# An antibody Fv against a flagellar FlbD family protein

The surface this antibody covers, on a flagellar FlbD family protein from Eubacteriales, has two characters: strands rich in arginine and lysine, and a largely acidic helix and loop beside them. All structures and binding effects described here are computed rather than measured, and may be mistaken.

Target sequence: MVDFEIRKGEDFMIRVTGMDKKRFMLNADHIEKIEEMPETIITLTNGKKYIVLESIEDVRNSVLEYKHKIFTYDI

Starting design: VH: EVQLVQSGAEVKKPGSSVKVSCKASGYTFTSHPMHWVRQAPGQGLEWIGEIYPLSGKANYNQKFKDRATLTVDKSTSTAYMELSSLRSEDTAVYYCARDTEYYSPLVGLDIWGQGTLVTVSS VL: DIQMTQSPSSVSASVGDRVTITCKASQGIGNNLAWYQQKPGKSPKLLIYAGGILQSGVPSRFSDSGSGTDFTLTISSLQPEDFATYFCQQGYTIEFTFGGGTKVEIK

Backbone model:
Amino acid sequence: MVDFEIRKGEDFMIRVTGMDKKRFMLNADHIEKIEEMPETIITLTNGKKYIVLESIEDVRNSVLEYKHKIFTYDI
Amino acid sequence: EVQLVQSGAEVKKPGSSVKVSCKASGYTFTSHPMHWVRQAPGQGLEWIGEIYPLSGKANYNQKFKDRATLTVDKSTSTAYMELSSLRSEDTAVYYCARDTEYYSPLVGLDIWGQGTLVTVSS
Amino acid sequence: DIQMTQSPSSVSASVGDRVTITCKASQGIGNNLAWYQQKPGKSPKLLIYAGGILQSGVPSRFSDSGSGTDFTLTISSLQPEDFATYFCQQGYTIEFTFGGGTKVEIK
Repeated sequence: MVDFEIRKGEDFMIRVTGMDKKRFMLNADHIEKIEEMPETIITLTNGKKYIVLESIEDVRNSVLEYKHKIFTYDI
Repeated sequence: EVQLVQSGAEVKKPGSSVKVSCKASGYTFTSHPMHWVRQAPGQGLEWIGEIYPLSGKANYNQKFKDRATLTVDKSTSTAYMELSSLRSEDTAVYYCARDTEYYSPLVGLDIWGQGTLVTVSS
Repeated sequence: DIQMTQSPSSVSASVGDRVTITCKASQGIGNNLAWYQQKPGKSPKLLIYAGGILQSGVPSRFSDSGSGTDFTLTISSLQPEDFATYFCQQGYTIEFTFGGGTKVEIK
């Protein structure tokens, strides 16, 4: 392991879009629950909730791709 | 090699529709949103919309919302843009362009198709 | 929606010149800005995004600066292959918007 810092900013976040149509990043490791009611609602482990424009499938895919990258990109 | 290959040039009459295809290869099609951008002769770039290939959810520039339809065929890794009720001012080169990965904080269109000229004339 | 105002609309320059292009957003966009190069008859090419990250294969003579509303693309020493039109683009909102372009021409 030579340098973990190179990967941090890209590998630990997912890109989402708020109801104001502005993009922001969420820490995927802090997501506790994702619901569709009918908008997608992301609940973090600290209890904060975010309504996002992405579909529940796209948010879930973002999390899976992030986790796949972490598990295959190391050392 | 990552590539976006678009369908050939089209000549259309006013009032008709056009459907441009964009075949992706060399990457995981469902891991990147696909965008459509057009450029009228001698003009700048105009965003038409984006589509998330996994869900098929699309977002449109409000200017085009009533006339543009974005779709995908995941089995062939192909994106489509259909524009209806064509007018002469729709004459432009239409590009598909790949966005960065969903988990990337970095927004940018890193791979572009070669462009499809659509000419609308009577 | 966010307007992107790009200046100048054109610049005449010689090989070896330092060229500076500016882009101004109508509201703050953080570092959600990308720069593209387009040669006649070709598709746009991503140069720089996210406030200074060069796309693979882009020469180090290209750099950008700025955040918020005011952004600058700099070509430190213009080369013959750099004569092209340059566009900025904001990706902060769902609807992408582009600057009007800057044509860099031979003096």

Numbering is sequential along each chain. Binder residues are marked heavy or light, and unmarked residues are the target's. Each round tests a change on the incumbent, the best design so far.

## Round 1: heavy P33Y

Heavy P33, in CDR-H1, only grazes the strand residue R15. Here is the call for tyrosine: predicted binding is sharply down. No reliable pose emerges, so crowding by the large ring is only a guess.

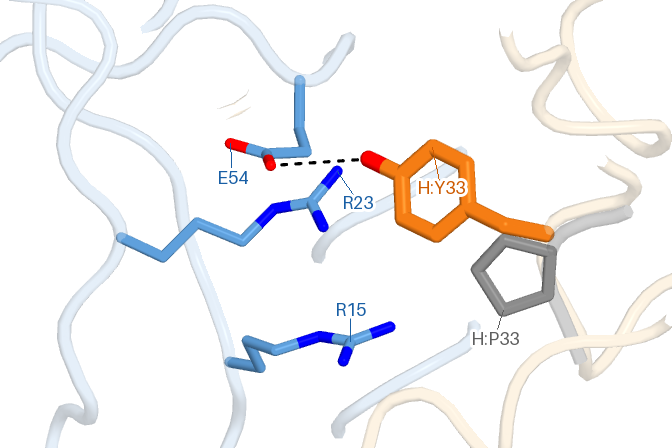
Heavy P33Y, with the old side chain gray, the new one orange, and target R15, R23 and E54 blue. Throughout, dashed lines are the polar contacts of just the one model drawn; the text goes by what most predictions agree on, which may be fewer bonds.

## Round 2: heavy L54I

Heavy L54, in CDR-H2, rests against E57 and N61 on the helix. With isoleucine, the modelled association seems to hold. Both contacts persist, suggesting that either branching pattern fits.

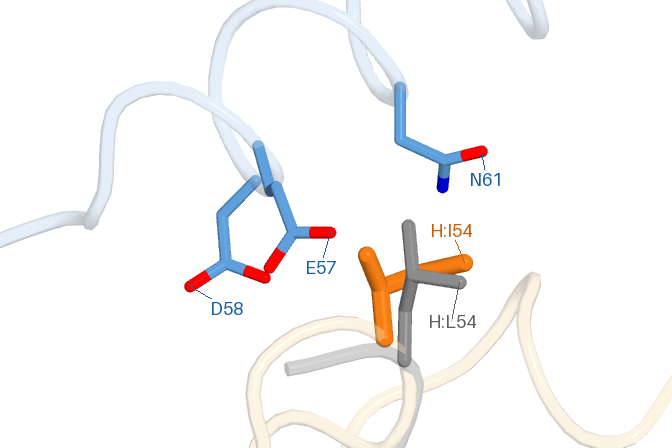
Heavy L54I beside target E57, D58 and N61.

## Round 3: heavy Y102D

Heavy Y102, in CDR-H3, lies against N61 and S62 and shares a backbone hydrogen bond with R15. Swapped into the incumbent, aspartate does not appreciably alter predicted binding. It merely brushes S62, and heavy T100 loses its bond to R15. New packing of heavy S31 against E65 may compensate.

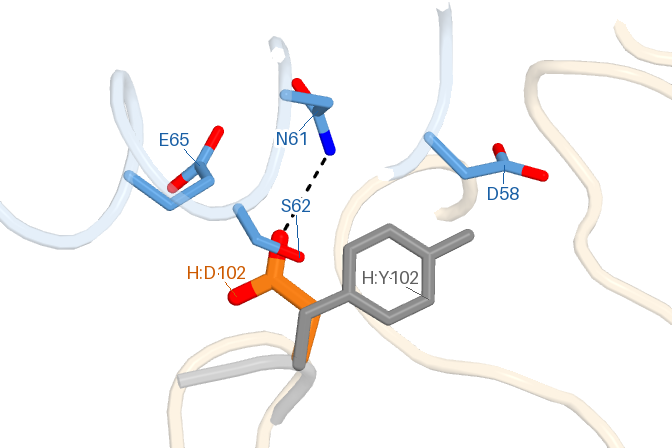
Heavy Y102D beside target D58, N61, S62 and E65.

## Round 4: heavy V107Y

Heavy V107, in CDR-H3, leans on R15. Tyrosine, when placed in the incumbent, leaves computed binding about where it was. It contacts both R15 and R23 and hydrogen-bonds to the latter, but light G91 loses its own bond to R23, perhaps an even trade.

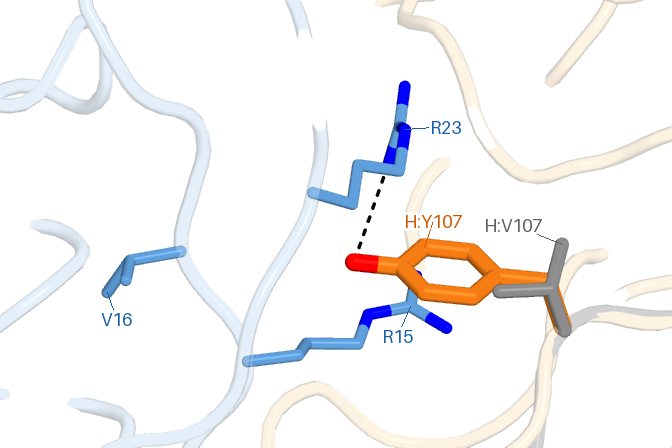
Heavy V107Y beside target R15, V16 and R23.

## Round 5: heavy T100Y

Heavy T100, in CDR-H3, hydrogen-bonds to R15. Swapping in tyrosine is expected to leave an about equally good binder. The ring finds no steady partner and heavy V107 leaves R15, while heavy S31 settles against E65. The threonine's bond appears dispensable.

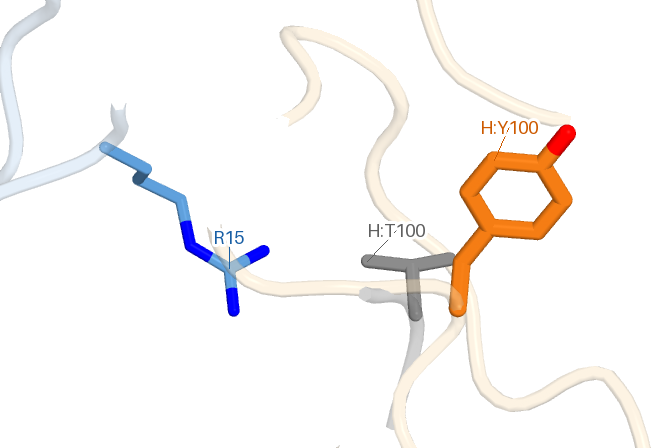
Heavy T100Y beside target R15.

## Round 6: heavy S31G

Heavy S31, in CDR-H1, hydrogen-bonds to E65 on the helix. With glycine, the modelled complex stays much as before. Only faint contact with N61 and E65 remains. The lost bond may be worth little, as is common where water can substitute.

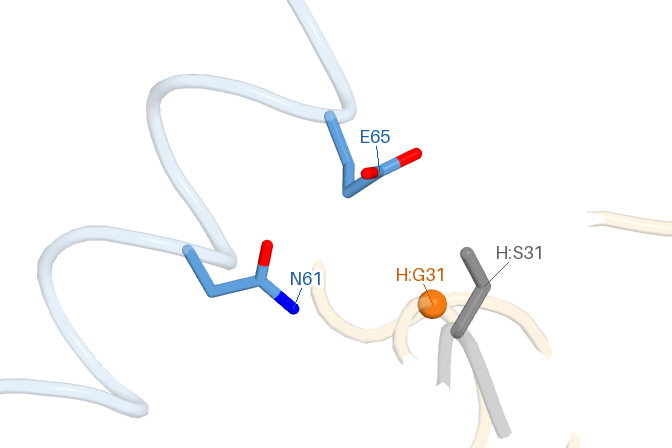
Heavy S31G beside target N61 and E65.

## Round 7: light Q27R

Light Q27, in CDR-L1, just reaches the strand residue K22. Here is the call for arginine: predicted binding is down. There is no dependable pose to explain this, though repulsion from the basic strands is plausible.

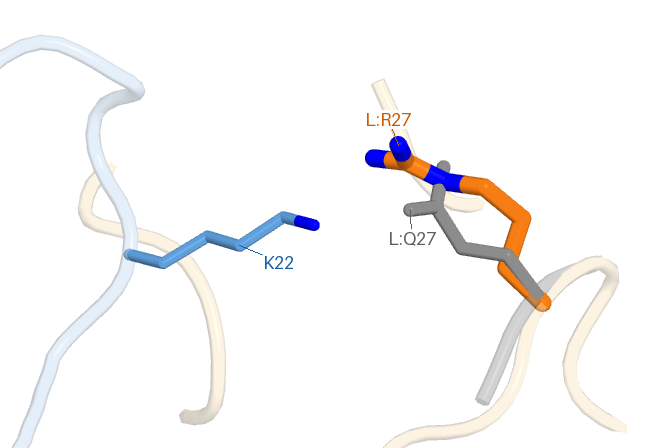
Light Q27R beside target K22.

## Round 8: light I94L

Light I94, in CDR-L3, sits against T17 and K21 and pairs backbones with K21. With leucine, the modelled association seems to improve, and the change is carried forward. Leucine keeps both K21 interactions, gives up T17 and adds a hydrogen bond from its backbone to R23. Branching farther from the main chain may let the loop lie better along the strand.

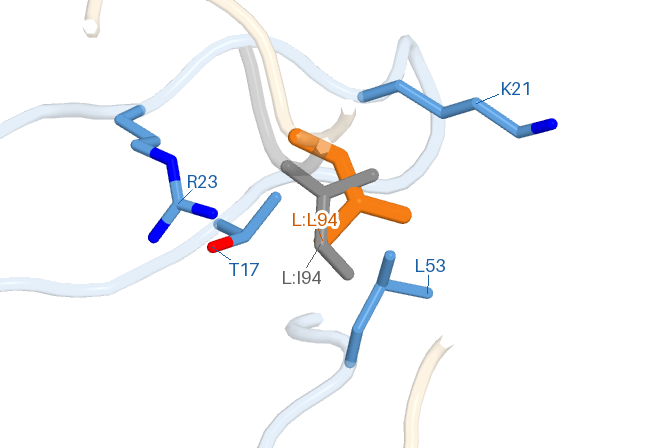
Light I94L beside target T17, K21, R23 and L53.

## Round 9: heavy K57Y

Heavy K57, in CDR-H2, hydrogen-bonds to the backbone of L53 in the target's loop. Swapped into the incumbent, tyrosine severely impairs predicted binding. No trustworthy pose results. A slender, positive lysine probably suits this spot, next to acidic E54, better than a rigid ring.

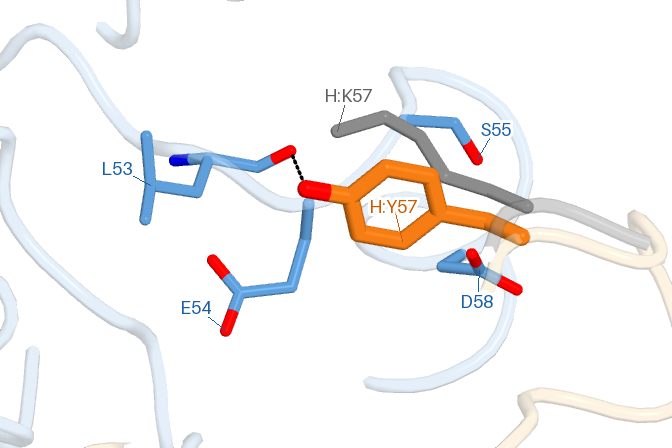
Heavy K57Y beside target L53, E54, S55 and D58.

## Round 10: heavy E50D

Heavy E50, in CDR-H2, forms a salt bridge with R23. Aspartate, when placed in the incumbent, leaves computed binding essentially unmoved. The bridge survives, and light L94 picks up T17. Either length of acid seems to serve.

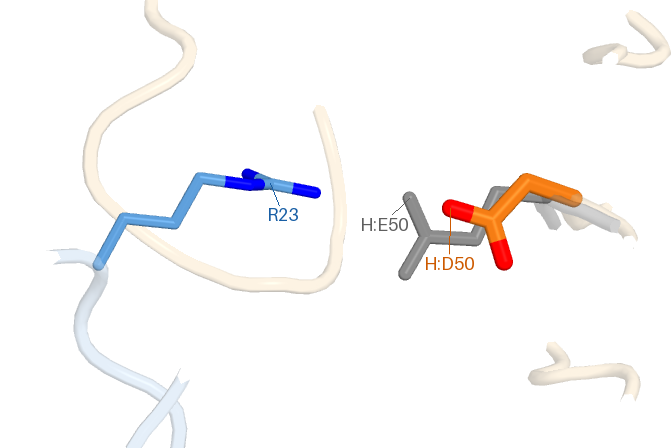
Heavy E50D beside target R23.

## Round 11: light Y92G

Light Y92, in CDR-L3, covers K22 and pairs backbones with R23. Swapping in glycine is expected to leave a comparable binder. The backbone bond, which needs no side chain, persists. The K22 contact goes, as does that of heavy V107 with R15, but light E95 forms a salt bridge with K21 and light L94 meets T17, possibly balancing the losses.

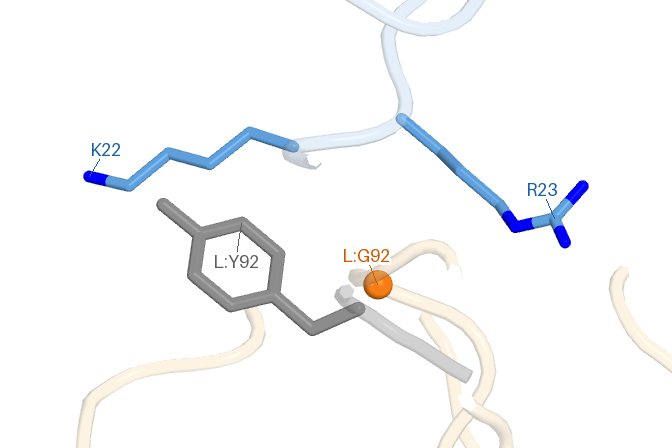
Light Y92G beside target K22 and R23.

## Round 12: heavy D99M

Heavy D99, in CDR-H3, forms a salt bridge with R15. Owing to the change to methionine, the modelled complex strengthens, and this variant becomes the incumbent. Methionine lies against R15 and R23. Although heavy V107 loses R15, the backbones of heavy T100, heavy E101 and heavy S104 all gain hydrogen bonds to it. Cradling the arginine this way may be worth more than the salt bridge.

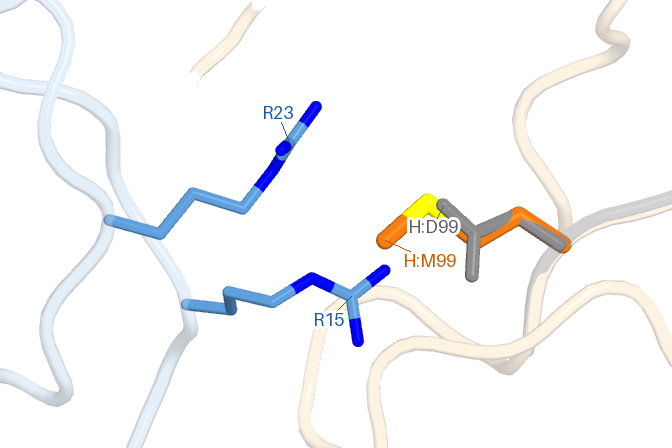
Heavy D99M beside target R15 and R23.

## Round 13: heavy P33E

Heavy P33 still makes only glancing contact with R15. Here is the call for glutamate: predicted binding is up, and the change is kept. It forms a salt bridge with R15, while heavy V107 replaces heavy M99 against R23. Unlike tyrosine, this flexible acid offers a complementary charge, which may be especially useful now that heavy D99 is gone.

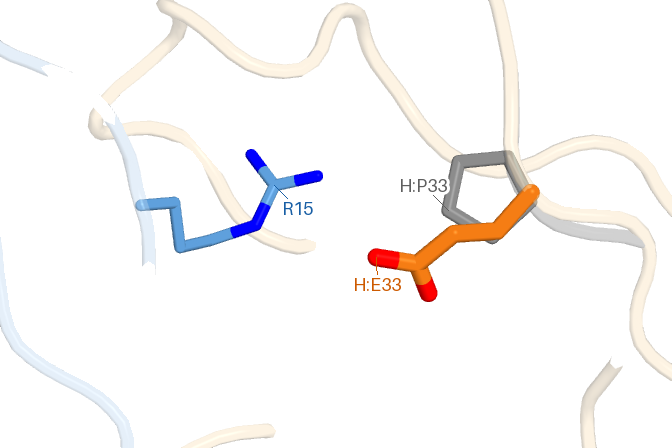
Heavy P33E beside target R15.

## Round 14: heavy S55R

Heavy S55, in CDR-H2, hydrogen-bonds to D58 on the helix. With arginine, the modelled association seems to deteriorate greatly. Arginine instead lies along E57 in a salt bridge. The bridge from heavy E33 to R15 breaks, and heavy M99 takes R23 back from heavy V107. The long side chain may gain its local pairing by unsettling the wider interface.

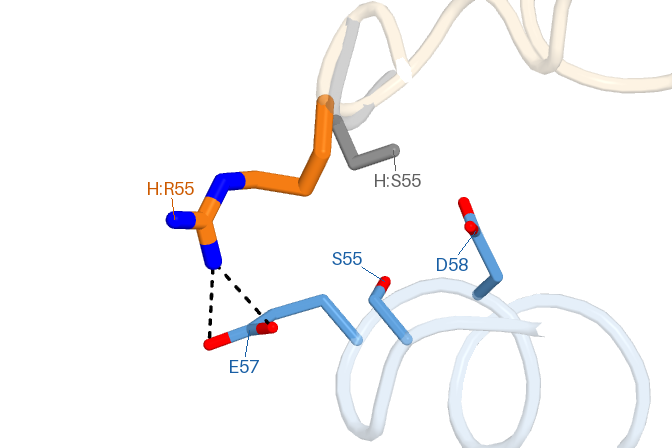
Heavy S55R beside target S55, E57 and D58.

## Round 15: heavy Y103S

Heavy Y103, in CDR-H3, spreads across E65, Y66 and K69 on the helix. Swapped into the incumbent, serine impairs predicted binding. It retains Y66 and hydrogen-bonds to K69, which also gains a salt bridge from heavy E101. However, heavy E33 loses its bridge to R15, and heavy V107 leaves R23. The new polar contacts apparently cannot replace the ring's broad coverage.

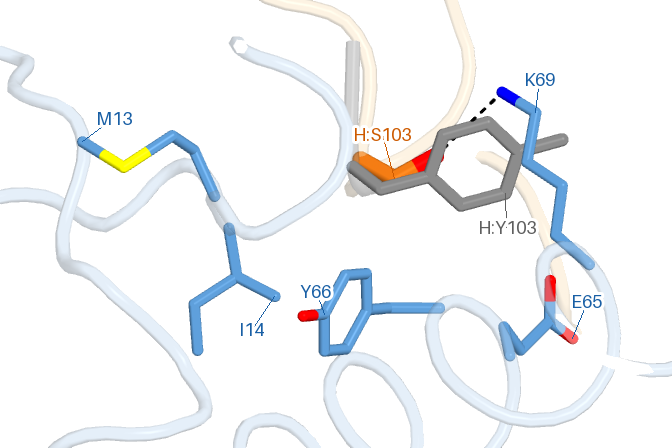
Heavy Y103S beside target M13, I14, E65, Y66 and K69.

## Round 16: light L94W

Light L94 rests on K21 and bonds through its backbone to K21 and R23. Tryptophan, when placed in the incumbent, shifts computed binding unfavorably. It keeps K21 and reaches T17, but the R23 bond and the bridge from heavy E33 to R15 disappear. Isoleucine also lacks that R23 bond, which suggests that shape counts for more than bulk here.

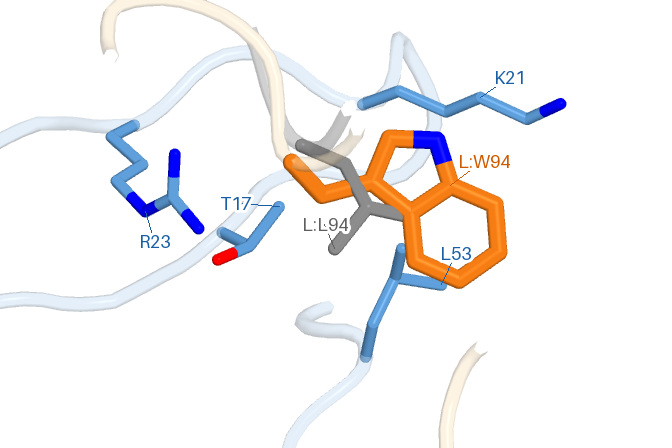
Light L94W beside target T17, K21, R23 and L53.

## What this target wants from a binder

The best design of the series carries light I94L, heavy D99M and heavy P33E. It is predicted to bind far better than the start, with moderate confidence in the modelled interface.

Final design: VH: EVQLVQSGAEVKKPGSSVKVSCKASGYTFTSHEMHWVRQAPGQGLEWIGEIYPLSGKANYNQKFKDRATLTVDKSTSTAYMELSSLRSEDTAVYYCARMTEYYSPLVGLDIWGQGTLVTVSS VL: DIQMTQSPSSVSASVGDRVTITCKASQGIGNNLAWYQQKPGKSPKLLIYAGGILQSGVPSRFSDSGSGTDFTLTISSLQPEDFATYFCQQGYTLEFTFGGGTKVEIK

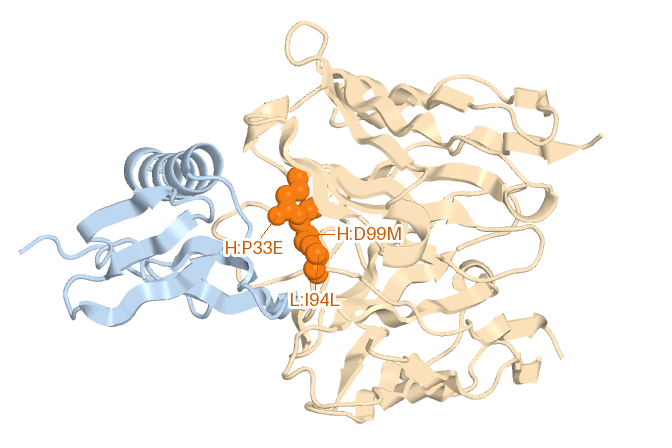
The whole final complex, target pale blue and binder pale orange, with side chains that differ from the start as orange spheres.

On the basic strands, the predictions favor surrounding R15 and R23, with glutamate at heavy 33, either acid at heavy 50, and methionine at heavy 99 alongside backbone bonds from CDR-H3. CDR-L3 holds K21 and R23 largely through its backbone and fares best with leucine at light 94.

On the helix and loop, they favor an aromatic ring at heavy 103, a small polar residue at heavy 55, lysine at heavy 57, and leucine or isoleucine at heavy 54. Heavy positions 31, 100, 102 and 107 and light 92 each tolerate the one change tried.

The predictions argue against tyrosine at heavy 33 or 57, arginine at heavy 55 or light 27, serine at heavy 103, and tryptophan at light 94. They also suggest weighing any new contact against what it disturbs elsewhere.